# Editing a minibinder against SepF

The target is cell division protein SepF from unclassified Candidatus Altiarchaeales.

Target sequence: MVWKKLIGKAEEEEEEEEIDIEAYLSELDIREGKIIEREDIVYVKAIDISGEDNLEEVKAELNKNNIVVANVKNILSDKLILREIVDKLKNMCAEIGGDLGRISEYKILVVPSGMRIVHRA

Starting binder: SKDTVTIIIEFIGKDGNVVAVINPLPKKALGKNYFIADLNPKFTLYFNPKTGKIYLKDKDGNVTEVEPDDPIVSAEVKDDVVTLRFYRFDEDQ

Predicted starting complex, target first:
């Protein structure tokens, strides 16, 4: 009941236990399956890496202060291309002050300036 | 400090070990903000850092609140620190 109050209106909802999820989703404008991005939200986005255009896409996301999970499965069979792509990601992070780390066989976590990847023992 | 929440993001491998931790960032990052993760094509995950609640929206538009111990994703809230854990980041979808 309480969470319904957020639907379709700016409400002065303080810290209630329930937030109206439908009003929240409407604010994000997910109609037609697309969320309009907001600058005050940190996103974690998956990007498939096959070439230079995807690297520019990663850089654009990092400049927006977003976190990227780069999927290199499409180039895993070509070790020379994979090495080149990883080297470019490392250089990109060094340029912006971000960080990167492998989190699976073909997924590389890439974080923007102000974030660091720390591995817990 | 008082008006902000520190978010720690952990990626949990198939064996239950922490593979990577994104250590935070920013004291300002998440006062009113939500994290949105699109790591699984079957659903979109929405996270409210103020309440610690996680929601899933499937392709049909159905919204379900995720229980804290859901094996796909979980959130732990202690004081001003929220730890968001992703368990299935390594699945191809």
């Amino acid at each position: 009941m309480v969470w319904k109050k957020l639907i379709g209106k700016a409400e002065e909802e303080e810290e209630e236990e329930e937030i109206d999820i439908e009003a929240y989703l409407s604010e994000l404008d997910i109609r037609e399956g697309k969320i309009i991005e907001r600058e005050d939200i940190v996103y974690v986005k998956a990007i498939d890496i096959s070439g230079e255009d995807n690297l520019e896409e990663v850089k654009a996301e990092l400049n927006k202060n977003n976190i990227v999970v780069a999927n290199v499965k499409n180039i895993l069979s070509d070790k020379l291309i994979l090495r080149e792509i990883v080297d470019k990601l490392k250089n990109m992070c060094a340029e912006i002050g971000g960080d990167l780390g492998r989190i699976s066989e073909y997924k590389i976590l890439v974080v923007p300036s102000g974030m660091r990847i720390v591995h817990r023992a | 400090s008082k008006d902000t929440v520190t978010i720690i993001i952990e990626f949990i491998g198939k064996d239950g070990n922490v593979v990577a931790v994104i250590n935070p960032l920013p004291k300002k990052a998440l006062g009113k903000n939500y994290f949105i993760a699109d790591l699984n094509p079957k659903f979109t995950l929405y996270f409210n850092p103020k309440t610690g609640k996680i929601y899933l929206k499937d392709k049909d538009g159905n919204v379900t609140e995720v229980e804290p111990d859901d094996p796909i994703v979980s959130a732990e809230v202690k004081d001003d620190v929220v730890t968001l854990r992703f368990y299935r980041f390594d699945e191809d979808q």

Every structure and binding outcome here is computed, and none is measured.

## 1. Val21Ile, Ile22Trp, Ile36Lys and Val63Tyr

The starting design is the first incumbent. Its Val21 and Ile36 form backbone hydrogen bonds with target Val118 and Val44, respectively. Ile22 rests against target Ile67, Leu109, Val111 and Met115, Ile36 against target Leu28, Ile41 and Tyr43, and Val63 against target Leu25.

Together the edits are expected to reduce affinity, and they are dropped. The candidate cannot be placed reliably. Tryptophan may crowd one hydrophobic patch while lysine brings charge to another, but no edit is isolated.

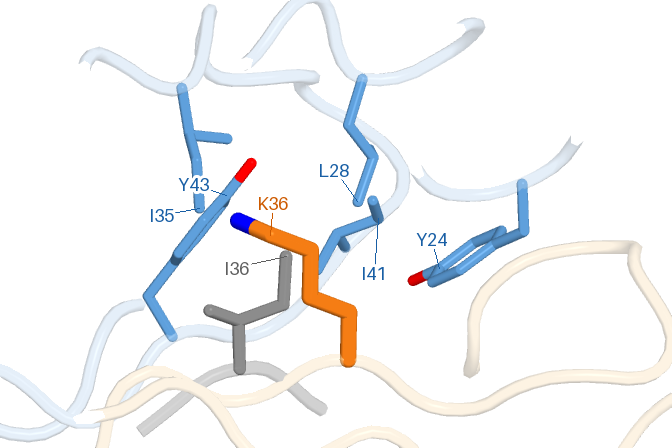
Ile36Lys, overlaid on the earlier pose, with the old side chain gray, the new one orange and target residues including Leu28, Ile41 and Tyr43 blue. Each close-up shows one of several predicted models, with close polar atoms joined by dashes; the text goes by what most predictions agree on, which may be fewer bonds.

## 2. Phe35Trp

Phe35, in binder strand 3, lies against target Val42 and Val44. Tryptophan is expected to leave affinity about the same, so the incumbent stays. The larger ring keeps both contacts and reaches target Ile67, while binder Tyr46 loses target Leu28. This nonpolar surface seems to accept either aromatic.

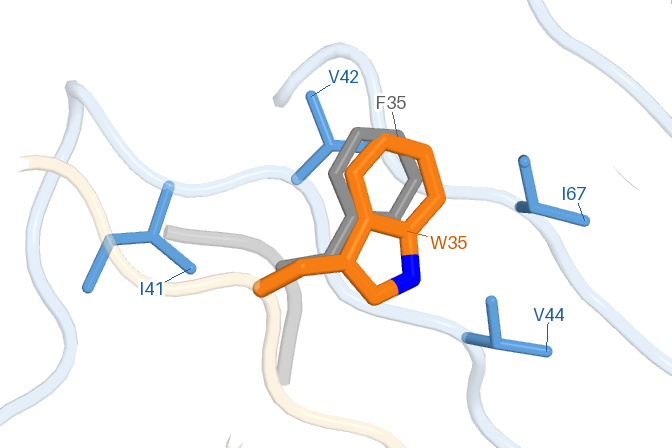
Phe35Trp beside target Ile41, Val42, Val44 and Ile67.

## 3. Tyr55Phe

This edit removes the hydroxyl from binder Tyr55, which meets target Ile21 from strand 5. Predicted affinity holds steady, and tyrosine is retained. Phenylalanine makes the same contact, suggesting that the hydroxyl is dispensable.

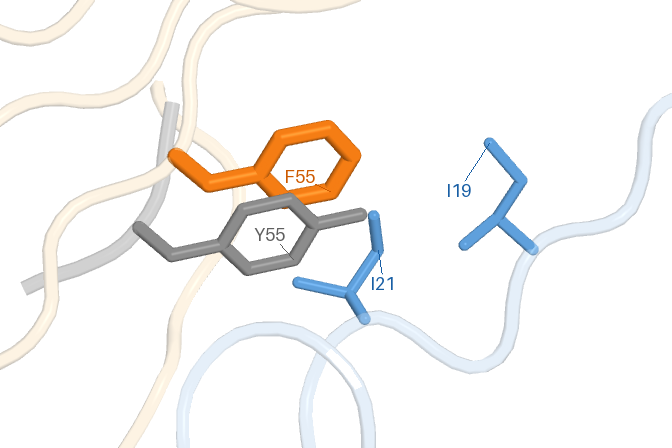
Tyr55Phe near target Ile19 and Ile21.

## 4. Phe11Val

In binder strand 1, Phe11 sits against target Ile103 and Leu109. Valine is expected to reduce affinity and is not kept. No dependable binding arrangement emerges. Although hydrophobic, valine is probably too short to cover the same surface.

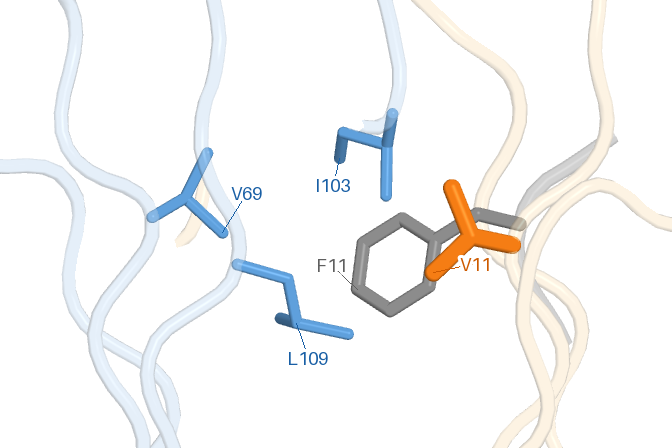
Phe11Val with target Val69, Ile103 and Leu109.

## 5. Phe11His

Histidine offers a different ring where binder Phe11 meets target Ile103 and Leu109. A reduction in affinity is expected, so the incumbent stands. The candidate's placement is uncertain, but a smaller, polar ring plausibly suits these aliphatic residues poorly.

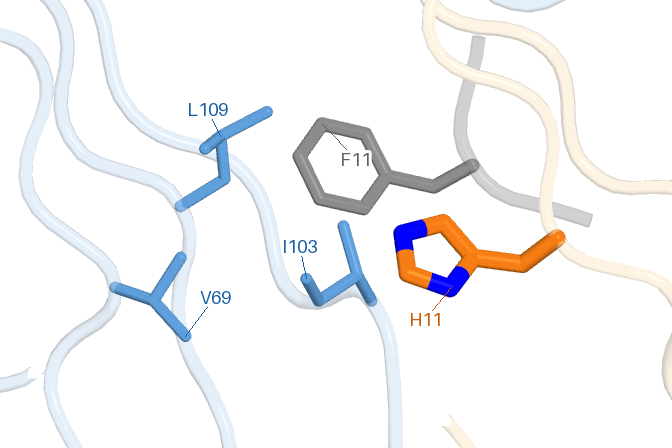
Phe11His, superimposed on the earlier pose, with target Val69, Ile103 and Leu109.

## 6. Val21Ala

Val21, in binder strand 2, pairs its backbone with target Val118 and leans on target Arg120. Alanine is expected to make little difference to affinity, and valine stays. The backbone bond survives while the Arg120 contact goes, so the side chain appears to contribute little in this pose.

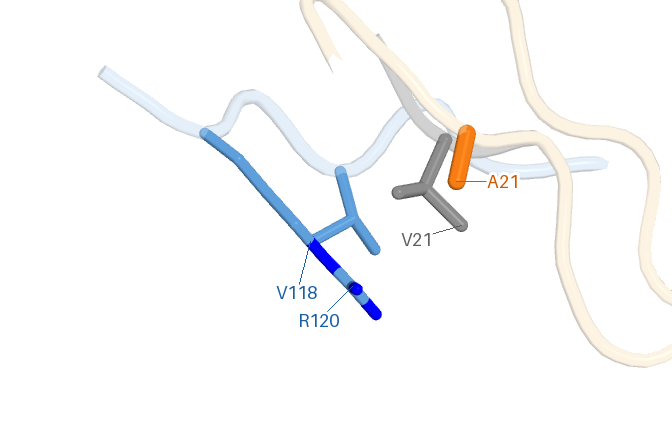
Val21Ala next to target Val118 and Arg120.

## 7. Ile22Val, Asn33Arg, Asp38Pro and Phe89Glu

Binder Ile22 occupies the patch around target Leu109, Asn33 grazes target Ile41, and Asp38 pairs its backbone with target Val44. Binder Phe89 touches target Ile103 and forms a backbone hydrogen bond with target Lys107.

This candidate is expected to reduce affinity and is set aside. Without a trustworthy pose, the cause remains open. Valine shrinks a hydrophobic contact, proline lacks the amide hydrogen used in strand pairing, and glutamate puts charge near a nonpolar residue, so several edits could contribute.

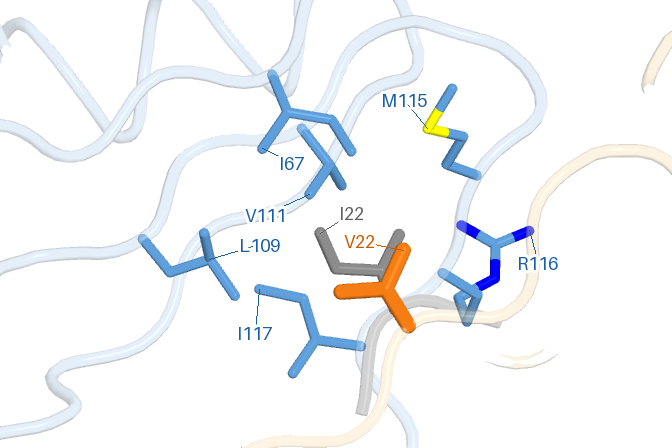
Ile22Val among target Ile67, Leu109, Val111 and Met115.

## 8. Leu25Thr

Leu25, in binder strand 2, contacts target Met115. With threonine, expected affinity is essentially unchanged, and the edit is not adopted. The new residue hydrogen-bonds to the backbone of target Gly114, and binder Tyr34 and Ile36 gain backbone bonds with target Val42. Losses elsewhere may offset these, including the salt bridge from binder Asp92 to target Lys73.

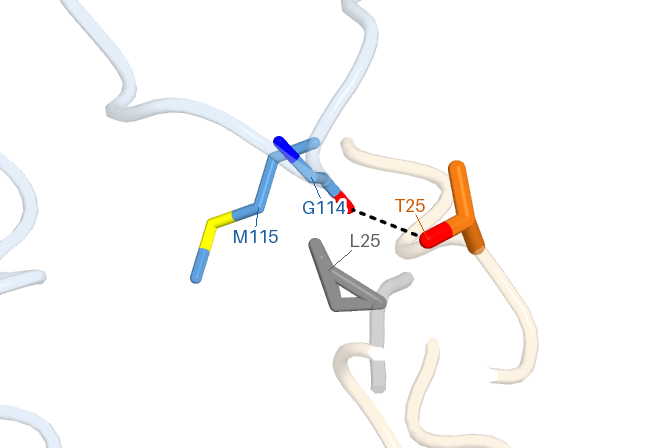
Leu25Thr beside target Gly114 and Met115.

## 9. Lys53Tyr

Lys53, in binder strand 5, has no persistent contact with the target. Tyrosine is expected to reduce affinity, so lysine remains. The complex is no longer modelled with confidence, a result the contacts do not explain.

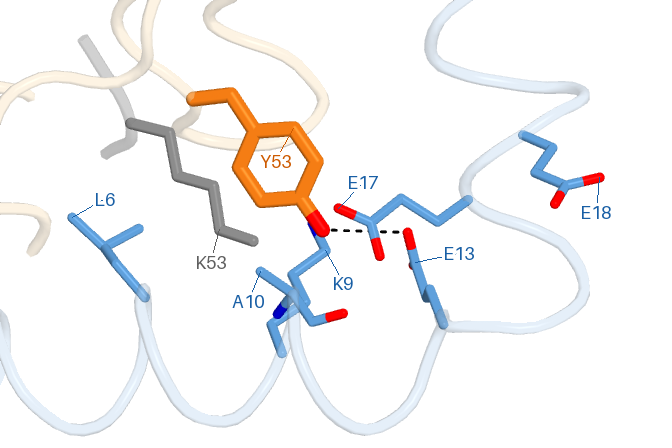
Lys53Tyr with target residues including Lys9, Glu13 and Glu17.

## 10. Tyr55Trp

This edit enlarges the binder ring that touches target Ile21. It is expected to enhance affinity, and the candidate becomes the incumbent.

Trp55 keeps that contact, and binder Ile36 gains a backbone bond with target Val42. Binder Leu25 and Glu91 lose their respective contacts with target Met115 and Lys107. Since phenylalanine and tyrosine fare alike here, the benefit may come from the broader surface of the indole ring.

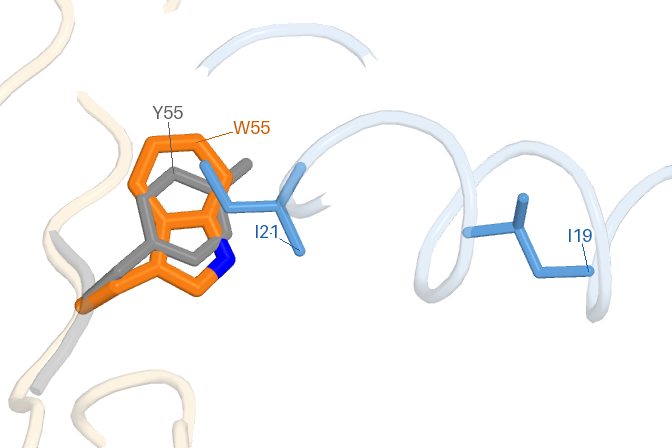
Tyr55Trp near target Ile19 and Ile21.

## 11. Phe11Leu

Leucine replaces the binder ring lying against target Ile103 and Leu109. The edit is expected to reduce affinity sharply and is discarded. No reliable pose is found. Taken with valine and histidine, this suggests that the site needs a large, flat, nonpolar side chain, with neither hydrophobicity nor a ring sufficient alone.

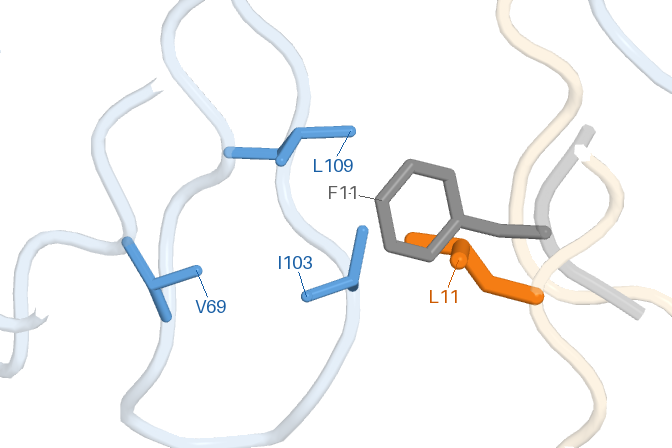
Phe11Leu with target Val69, Ile103 and Leu109.

## 12. Asn33Asp, Tyr34Phe, Trp55Tyr and Val63Ile

In the incumbent, Asn33 brushes target Asp40, and Tyr34 rests on target Tyr24 and Leu28. Binder Trp55 contacts target Ile21, which binder Val63 only just reaches.

Little change in affinity is expected, and the incumbent is kept. The pose moves, leaving Phe34 in faint contact with target Ile41 and the other edited residues without steady partners. The contacts do not explain why giving up Trp55 carries no clear cost in this combination.

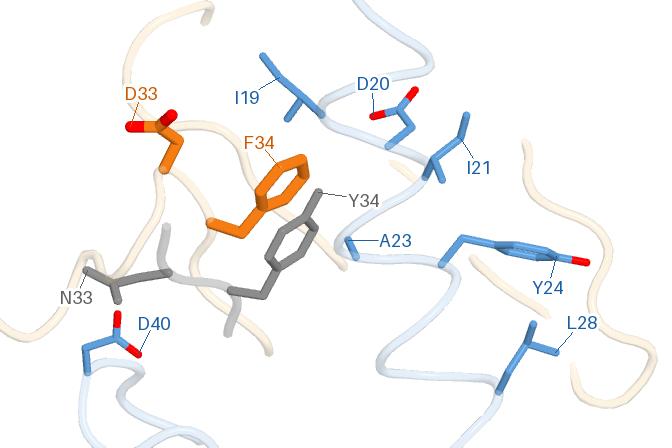
Tyr34Phe and Asn33Asp with target residues including Tyr24, Leu28 and Asp40.

## 13. Val21Thr

Binder Val21, backbone-paired with target Val118, gives way to a polar residue of similar shape. Affinity is expected to stay level, so the edit is not carried forward. The pairing persists, as with alanine, again suggesting that the backbone matters most here. Elsewhere, binder Tyr46 gains a hydrogen bond to target Asp29, while binder Asp90 loses one to target Ser104.

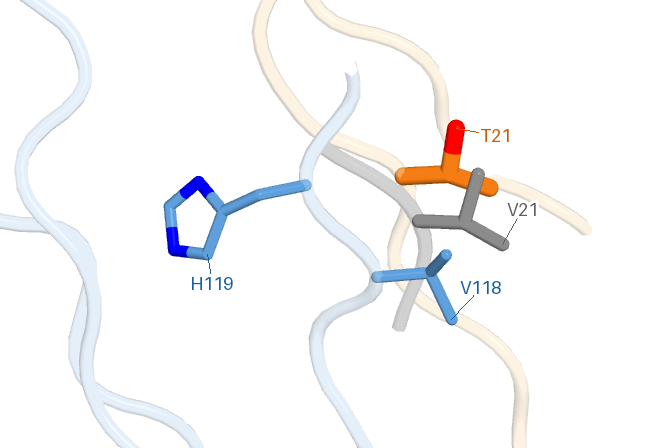
Val21Thr alongside target Val118 and His119.

## 14. Asn23Met

Asn23, in binder strand 2, pairs its backbone with target Arg116. Methionine is expected to enhance affinity greatly, and it joins Trp55 in a new incumbent.

Met23 settles against target Val42 and Met115, and the pose shifts. Binder Ala20 takes over from Val21 as the backbone partner of target Val118, binder Val18 pairs with target Arg120, and binder Ile22 leaves target Ile67 and Leu109. The strand appears to slide by one residue, perhaps because this lets the flexible, nonpolar methionine bury itself against a hydrophobic surface.

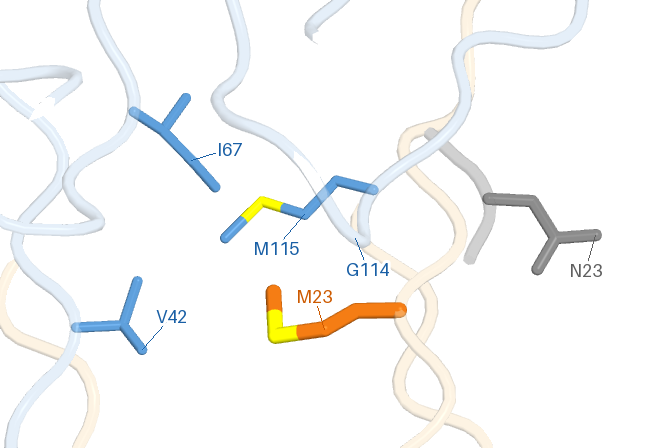
Asn23Met, with the old binder laid onto the new pose, near target Val42, Ile67, Gly114 and Met115.

## 15. Asp38Pro

Asp38, in binder strand 3, shares a backbone hydrogen bond with target Val44. Proline is expected to reduce affinity, leaving the incumbent in place. It only skims target Ala46, and neighbouring binder Leu39 loses target Val44, Lys45 and Ala46. Proline's missing amide hydrogen and constrained backbone probably break the pairing and displace the following loop.

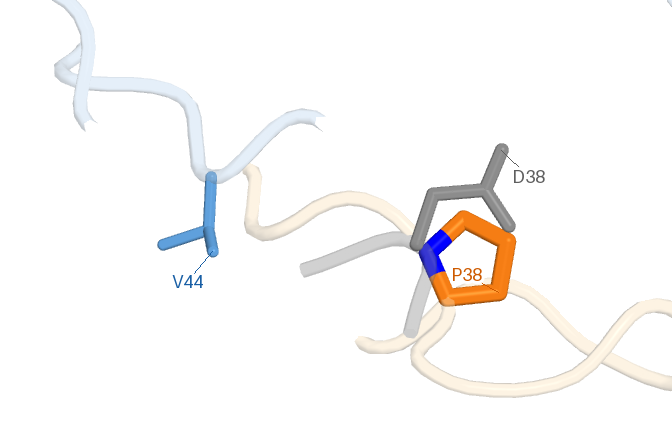
Asp38Pro beside target Val44.

## 16. Asn33Tyr, Tyr34Trp, Asn40Tyr and Val77Ile

Binder loop residue Asn33 lightly touches target Asp40, while Tyr34 in strand 3 pairs its backbone with target Val42. Binder Asn40, in a loop, and Val77, in strand 7, have no lasting target contacts.

The combination is expected to enhance affinity and becomes the incumbent. Tyr33 lies against target Asp40 and Val42, and Trp34 makes backbone bonds with both. Tyr40 and Ile77 still lack steady partners. Longer strand pairing with aromatic cover is a plausible reason, although no single edit can be credited.

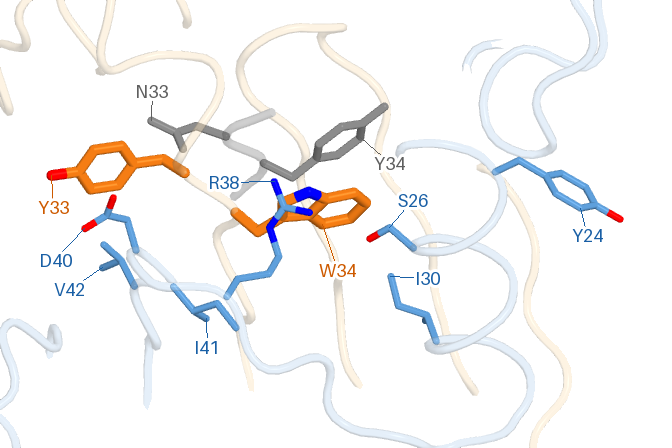
Tyr34Trp and Asn33Tyr with target residues including Asp40, Ile41 and Val42.

## The resulting design

The best design overall carries Asn23Met, Asn33Tyr, Tyr34Trp, Asn40Tyr, Tyr55Trp and Val77Ile. Together these are expected to enhance affinity greatly over the start, and the interface is modelled with confidence.

Final binder: SKDTVTIIIEFIGKDGNVVAVIMPLPKKALGKYWFIADLYPKFTLYFNPKTGKIWLKDKDGNVTEVEPDDPIVSAEIKDDVVTLRFYRFDEDQ

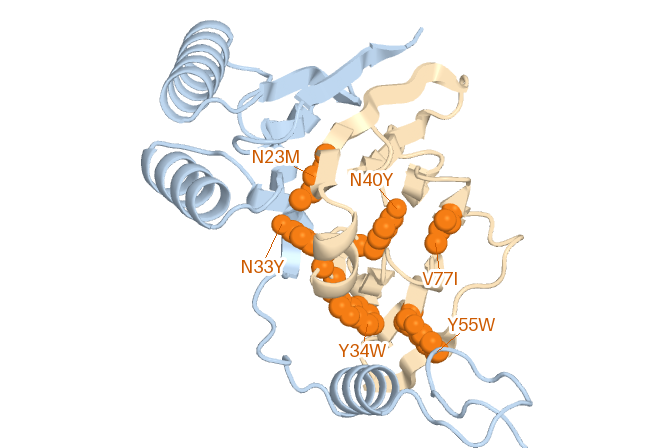
The whole final complex, with the target pale blue, the binder pale orange and side chains that differ from the start as orange spheres.

## What SepF wants from a binder

The predictions favor backbone pairing along two stretches of the target. Binder Val18, Ala20 and Ile22 pair with target Arg120, Val118 and Arg116, while binder Trp34, Ile36 and Asp38 run along target Asp40, Val42 and Val44.

They also favor nonpolar cover for the adjoining hydrophobic surface. The clearest cases are phenylalanine at binder position 11, against target Ile103 and Leu109, and methionine at 23, against target Val42 and Met115. Binder Tyr33, Phe35, Leu39 and Phe89 extend this cover. Tryptophan is favored at binder position 55 when introduced, although it has no steady target contact in the final model.

The predictions argue against smaller or polar side chains at binder position 11, proline at 38 and, for unclear reasons, tyrosine at 53. Tolerance may also depend on the pose. Binder Val21 accepts alanine or threonine before the strand slides, but ends up against target Leu109, Val111 and Met115, where a hydrophobic side chain is probably the safer choice.